Our starting design is a helical minibinder of 87 residues, and its target is a Toprim domain-containing protein from a Thermoproteota archaeon.

Target: MTQIKDHPRHRNRISFLTKEKLEEIMDWAKALSELAAEESCTIIVEGQRDMSSLRSLGVKGNYEFVREIIQSLKEGLQDEFNGHTYVILTDFDREGKLLHLNLKTMLSSLGAKIIEWPRTRYLKLGLPPKIEEAYNFVSKRRNK

Starting design: MISEEEFVKRFDSGEDEELLFVFAFIQKKLPKKASILSFVELAEGFLEGKGSEVLYKVLSKYFSEEEIEEIFKQAEEKFEEYLKEIS

The two are predicted to dock like this:
């Protein structure tokens, strides 16, 4: 039986990640885990599904939800942020970007240190804009 | 006073990094306690996907129309200075 001829616009392509791209993603997760292993360094995410996704991807460490940051500020506990280091991994949609900018501005003014490279590199790795989707994206595109 | 509808159009067309300077000017113009409270309100709104509505609400709560226009004017000027520094 004759096979369907290859056509440039209709070529069958495997959507799997290359070995090199997968290694870049896993290296990112490992580097971030080492950073977030420090007691004074915390990964801020929007919610529990984001934390679960990052943990499943191998990002270990200390996590805090945006609502916990909000609650601490409502309780007048702003001095707790001084001297602490944060990585902000809110989503990359419009509101998540604005949340990142707002958190960065406020926490920096309270004496916190914001480390940007985990967020800056995230999209360059080709990961989905919603953090909660990161693990499923990788697991579906991983060669066995 | 700028209508909410017109504000949403400006918000949606704005550059993300220009809005950073808008947030910075809001924080600078308010006393510390009000600044923290405004951050909380903004963060809650952004978390719920109501970003343009909450920013309009916060700006209208604390500033006159003239002050709001000045904030955006200053943010645009600062953003253009920023662009020159990184070019």
């Amino acid at each position: 039986m004759t096979q369907i001829k290859d056509h440039p616009r209709h070529r069958n392509r495997i959507s799997f990640l290359t070995k090199e791209k997968l290694e870049e993603i896993m290296d990112w997760a490992k580097a971030l885990s080492e950073l977030a292993a420090e007691e004074s360094c915390t990964i801020i995410v929007e919610g529990q599904r984001d934390m679960s996704s990052l943990r499943s991807l191998g990002v270990k460490g200390n996590y805090e939800f945006v609502r916990e940051i909000i609650q601490s500020l409502k309780e007048g506990l702003q001095d707790e942020f001084n001297g602490h280091t944060y990585v902000i991994l809110t989503d990359f949609d419009r509101e998540g970007k604005l949340l990142h900018l707002n958190l960065k501005t406020m926490l920096s003014s309270l004496g916190a240190k914001i480390i940007e490279w985990p967020r800056t590199r995230y999209l360059k790795l080709g990961l989905p804009p919603k953090i909660e989707e990161a693990y499923n994206f990788v697991s579906k595109r991983r060669n066995k | 006073m700028i209508s909410e509808e017109e504000f949403v159009k400006r918000f949606d067309s704005g550059e993300d990094e220009e809005l950073l300077f808008v947030f910075a000017f809001i924080q600078k113009k308010l006393p510390k306690k009000a600044s923290i409270l405004s951050f909380v309100e903004l963060a809650e709104g952004f978390l719920e996907g109501k970003g343009s509505e909450v920013l309009y609400k916060v700006l209208s709560k604390y500033f006159s129309e003239e002050e709001i226009e000045e904030i955006f004017k200053q943010a645009e000027e600062k953003f253009e200075e920023y662009l020159k520094e990184i070019s």

The binder rests mainly on its second and third helices. From helix 2, L19, L20 and F23 cover the target's L98 and L101, while D16 forms salt bridges with target R94 and K97. Helix 3 lays I36, F39, V40, A43, F46 and L47 across a largely hydrophobic surface, with E44 and E48 pairing with the target's K74 and R67. Every structure and outcome here is computed, and none is measured in a lab. Substitutions always refer to the binder, and each candidate is built on the current lead and compared with it.

## Candidate 1: G49S

G49S is predicted to leave binding about the same. Glycine and serine alike only graze the target's E95 from this loop. The starting design remains the lead.

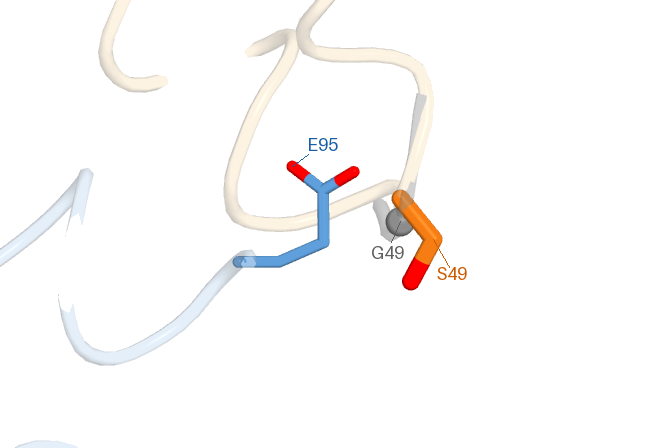
G49S near target E95, with the old side chain in gray, the new one in orange and target residues in blue. Here and below, any dashes link polar atoms that lie close in one sampled model; some don't hold up in repeat predictions, and the text doesn't count them.

## Candidate 2: L19Y

L19Y is predicted to improve binding. The leucine in helix 2 rests against target L98, whereas the tyrosine only brushes it, so the contacts do not explain the gain. This becomes the current lead.

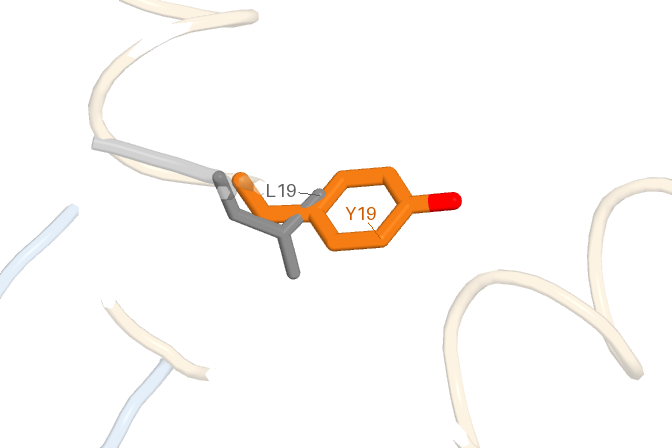
L19Y, with the old binder laid onto the new pose and no target residue close enough to draw.

## Candidate 3: E48D

With E48D, predicted binding holds steady. The shorter aspartate keeps the salt bridge to target R67, suggesting that either acid can reach it. The lead keeps E48.

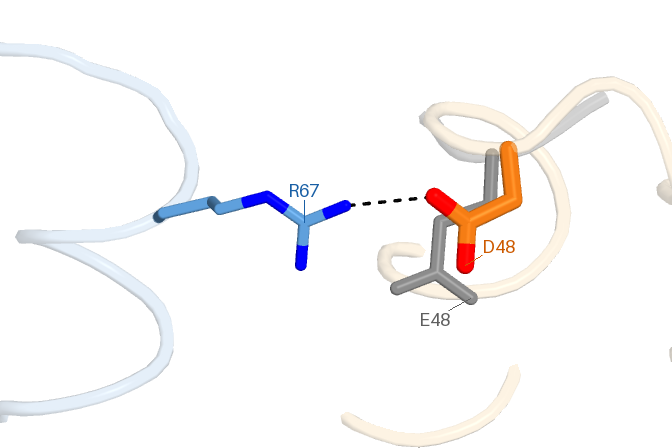
E48D beside target R67.

## Candidate 4: Q27L

Q27L makes little difference to predicted binding. In helix 2, glutamine touches and hydrogen-bonds to target T105; leucine lies against S109 instead. Binder F23 also loses contact with target L98. The trade looks even, and the lead is unchanged.

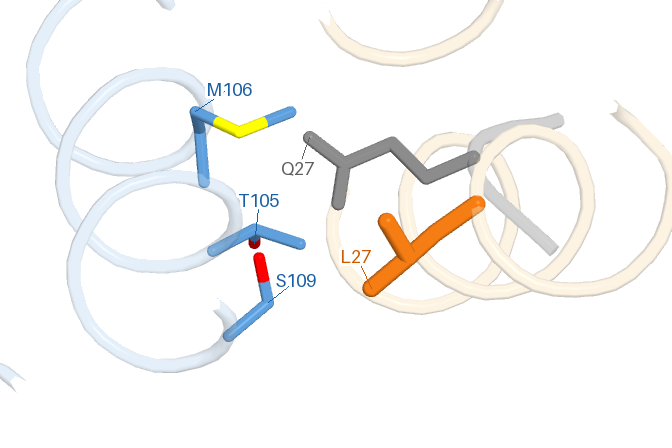
Q27L with target T105, M106 and S109, the old binder laid onto the new pose.

## Candidate 5: I36A and F46M

Together, I36A and F46M leave predicted binding much as it was. In helix 3, isoleucine 36 meets target L110, while alanine just skims M106. Methionine 46 keeps phenylalanine's contacts with target L98, L99 and N102, plausibly because it too is large and nonpolar. Neither is kept.

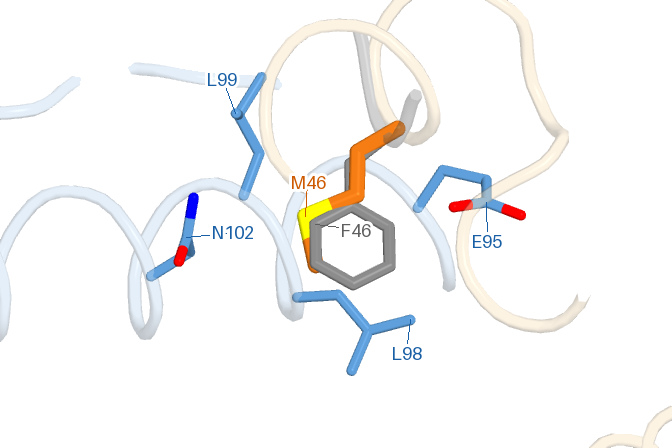
F46M among target E95, L98, L99 and N102.

## Candidate 6: E15M

No real change in binding is predicted for E15M. This loop glutamate is only at the fringe of target R94, and methionine finds no lasting partner, so there seems little to lose or gain. The lead stands.

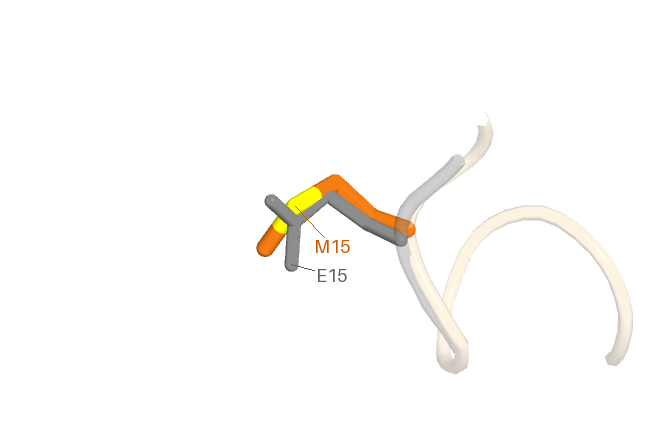
E15M, with the old binder laid onto the new pose and no target residue within drawing range.

## Candidate 7: E44P and F46E

E44P with F46E is predicted to impair binding severely. Proline 44 still touches target I70 but gives up the salt bridge to K74, and it may distort helix 3. Glutamate 46 hydrogen-bonds to target N102, yet puts a charge against L98 and L99, where phenylalanine was a natural fit. Binder F11 also loses its hold on target R94 and L98. Either substitution could be responsible, and both are dropped.

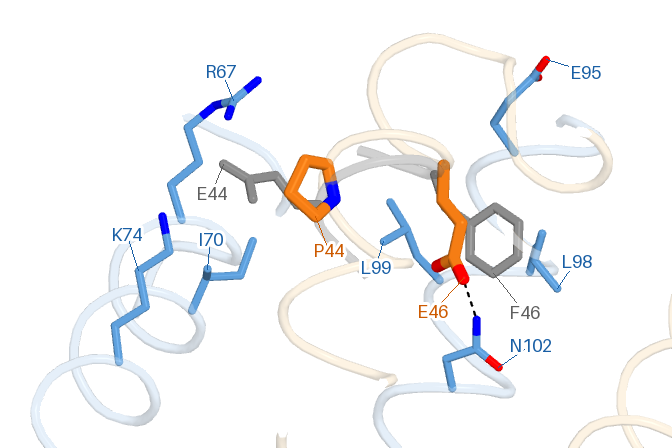
E44P and F46E with target R67, I70, K74, L98, L99 and N102.

## Candidate 8: L20E and Q27L

Combining L20E and Q27L is predicted to boost binding. Leucine 20 lies against target K97 and L98; glutamate instead meets L101 and forms a salt bridge with K104. Position 27 again moves from target T105 to S109. Since Q27L alone was neutral on this same lead, L20E probably makes the difference, perhaps because an acid suits the neighboring lysines. Both enter the current lead.

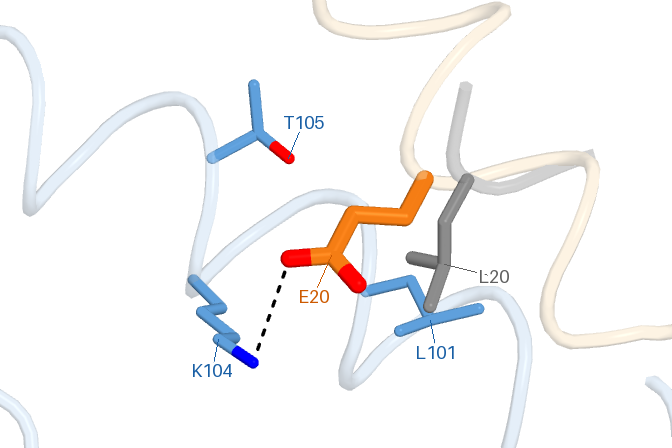
L20E with target L101, K104 and T105, the old binder laid onto the new pose.

## Candidate 9: F39I and G51A

Binding is predicted to diminish with F39I and G51A. Isoleucine 39 keeps the backbone hydrogen bond to target N102 and the contact with M106, but no longer covers N102 and T105 as the ring did. In helix 4, alanine 51 replaces glycine's backbone hydrogen bond to target E95 with simple contact. Either loss might matter, and neither substitution is kept.

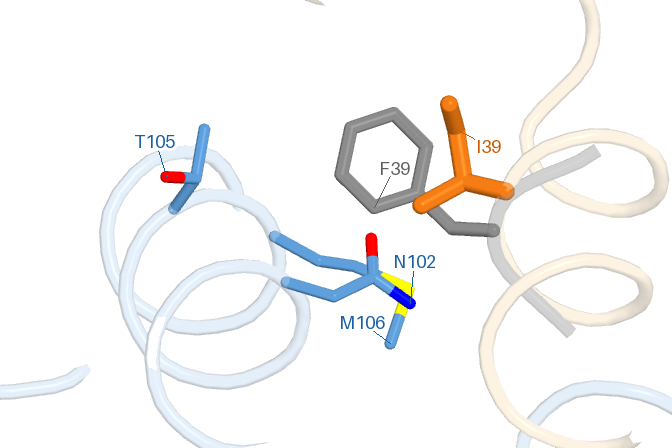
F39I against target N102, T105 and M106.

## Candidate 10: D16E and K32Y

D16E and K32Y come out about level in predicted binding. Glutamate 16 keeps the salt bridge to target K97 but loses the one to R94, which pairs with binder D12 instead, possibly compensating. In helix 2, lysine 32 scarcely reaches target L110, and tyrosine makes no stable contact. The lead stays.

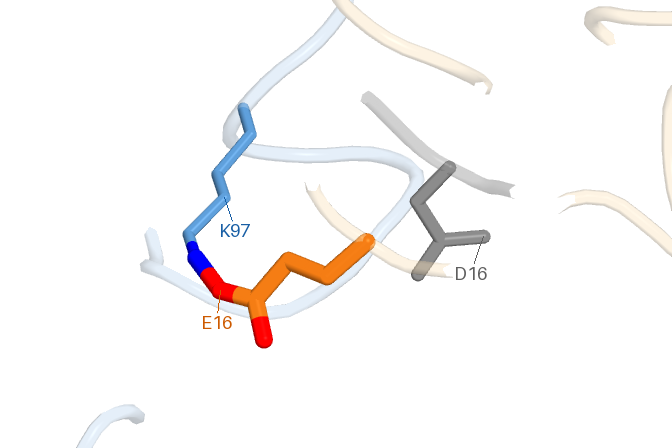
D16E beside target K97, the old binder laid onto the new pose.

## Candidate 11: L37K

L37K leaves predicted binding essentially unchanged. Although position 37 is in helix 3, neither side chain consistently engages the target, which probably explains the tolerance. The lead keeps leucine.

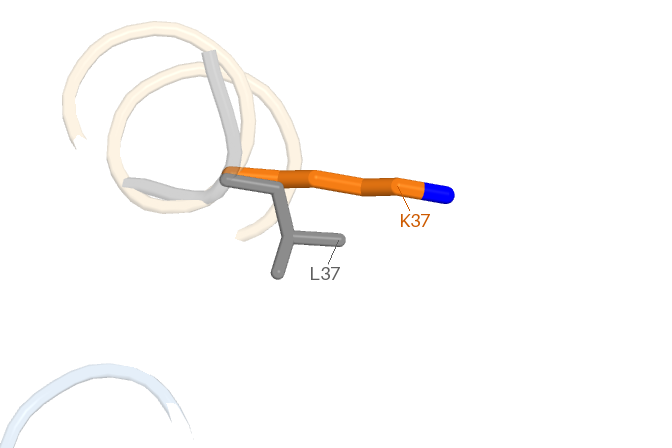
L37K, with no target residue near enough to draw.

## Candidate 12: D16G and L27I

The pair D16G and L27I is predicted to impair binding. Glycine 16 forfeits the salt bridges to target R94 and K97, only grazes L98 and L101, and may loosen helix 2. Isoleucine 27 adds target T105 and M106 to leucine's contact with S109. The missing acid is the likelier cause, though it is not tested alone. Both are discarded.

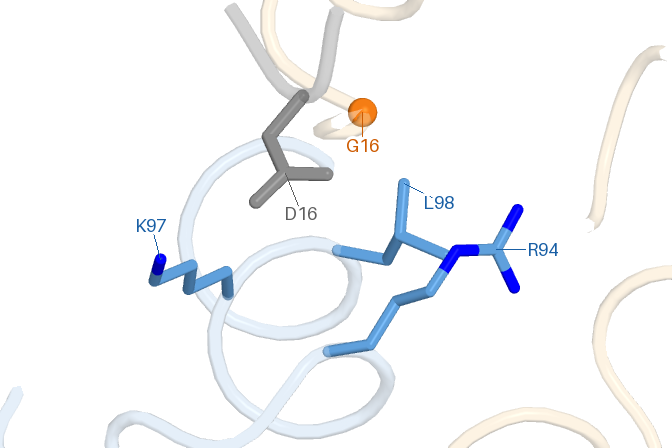
D16G near target R94, K97 and L98.

## Candidate 13: F11W and A24E

F11W and A24E together are predicted to diminish binding. In helix 1, phenylalanine 11 touches target R94 and L98 and makes a backbone hydrogen bond to R94; tryptophan retains only L98. Alanine 24 just brushes target T105, and glutamate finds no regular partner. Target K97 also switches its salt bridge from binder D16 to E20. The larger ring may fit poorly, but we cannot separate the two effects. The lead is retained.

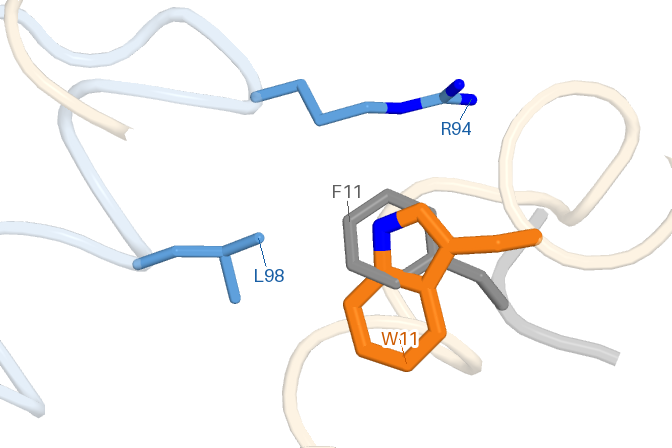
F11W beside target R94 and L98.

## Candidate 14: Y19A and F23L

For Y19A with F23L, binding is predicted to improve. Tyrosine 19, which in the current lead rests on target L98, gives way to an alanine that only skims R94 and L98. Position 23 shifts from target L101, N102 and T105 to L98 and L101. Binder L27 now reaches L101, and E20 lies along K97, losing its bridge to K104. Smaller side chains may let helix 2 settle differently, though neither can be credited alone. This becomes the current lead.

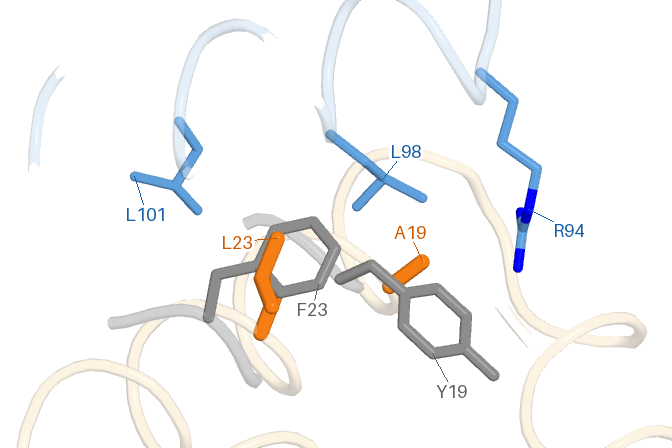
Y19A and F23L with target R94, L98 and L101, the old binder laid onto the new pose.

## Candidate 15: R10K and Q74K

Predicted binding hardly moves with R10K and Q74K. These binder positions, in helices 1 and 5, make no sustained target contact before or after. Neither substitution is carried forward.

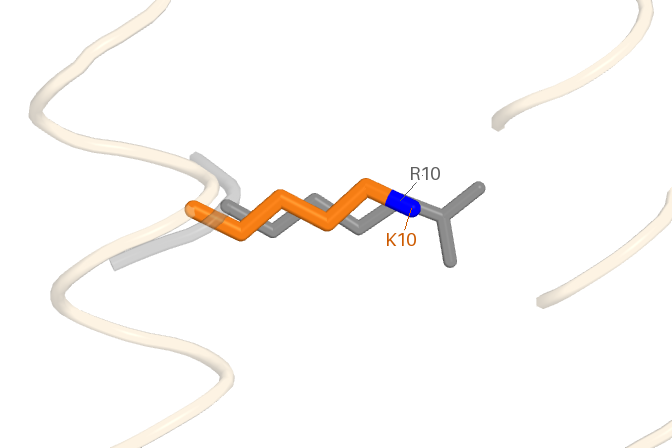
R10K, with no target residue close enough to show.

## Candidate 16: V40A

V40A is predicted to impair binding. From helix 3, valine spans target I70, L73 and K74, whereas alanine reaches only L73. Removing the branched methyl groups probably leaves this patch underfilled. The lead keeps valine.

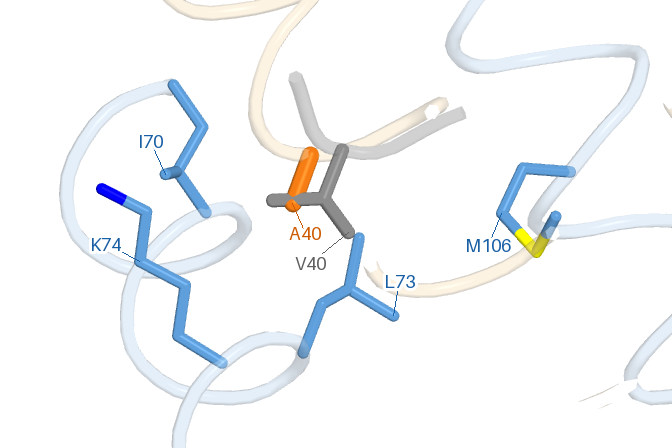
V40A facing target I70, L73, K74 and M106.

## The best design and what the target wants

Candidate 14 is the best overall. It differs from the start by L19A, L20E, F23L and Q27L, all in helix 2, and is predicted to bind far better, with a confidently modelled interface.

Final design: MISEEEFVKRFDSGEDEEAEFVLAFILKKLPKKASILSFVELAEGFLEGKGSEVLYKVLSKYFSEEEIEEIFKQAEEKFEEYLKEIS

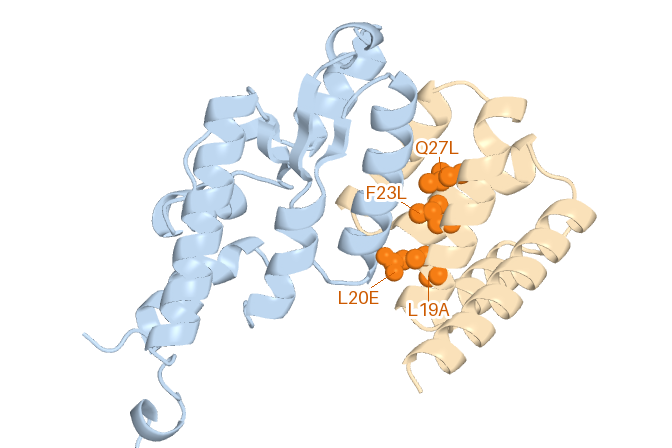
The final complex, with the target in pale blue, the binder in pale orange and side chains that differ from the start as orange spheres.

The predictions favor a hydrophobic center bordered by acids. On binder helix 3, V40 covers target I70 and L73, and its size has the most direct support. F39 lies over target T105 and M106, while position 46 appears to suit a large nonpolar side chain against L98 and L99. Binder A43 and L47 extend this surface, although neither is varied.

On helix 2, the favored combination is alanine at 19, with leucines at 23 and 27 around target L101. Tyrosine also beat leucine at 19, so there is no simple size rule there. Binder F11 holds the edge at target R94 and L98.

Around the rim, the predictions favor binder acids at 16 and 20, near target R94 and K97, and retain those at 44 and 48, facing K74 and R67. Aspartate or glutamate seems acceptable at 16 and 48. The substitutions tried at 10, 15, 32, 37, 49 and 74, with little or no target contact, offer no predicted gain.

The predictions argue against shrinking V40 to alanine and, above all, against combining proline at 44 with glutamate at 46. They also caution against glycine at 16, isoleucine at 39 and tryptophan at 11, though each appears only alongside another substitution that may share the blame.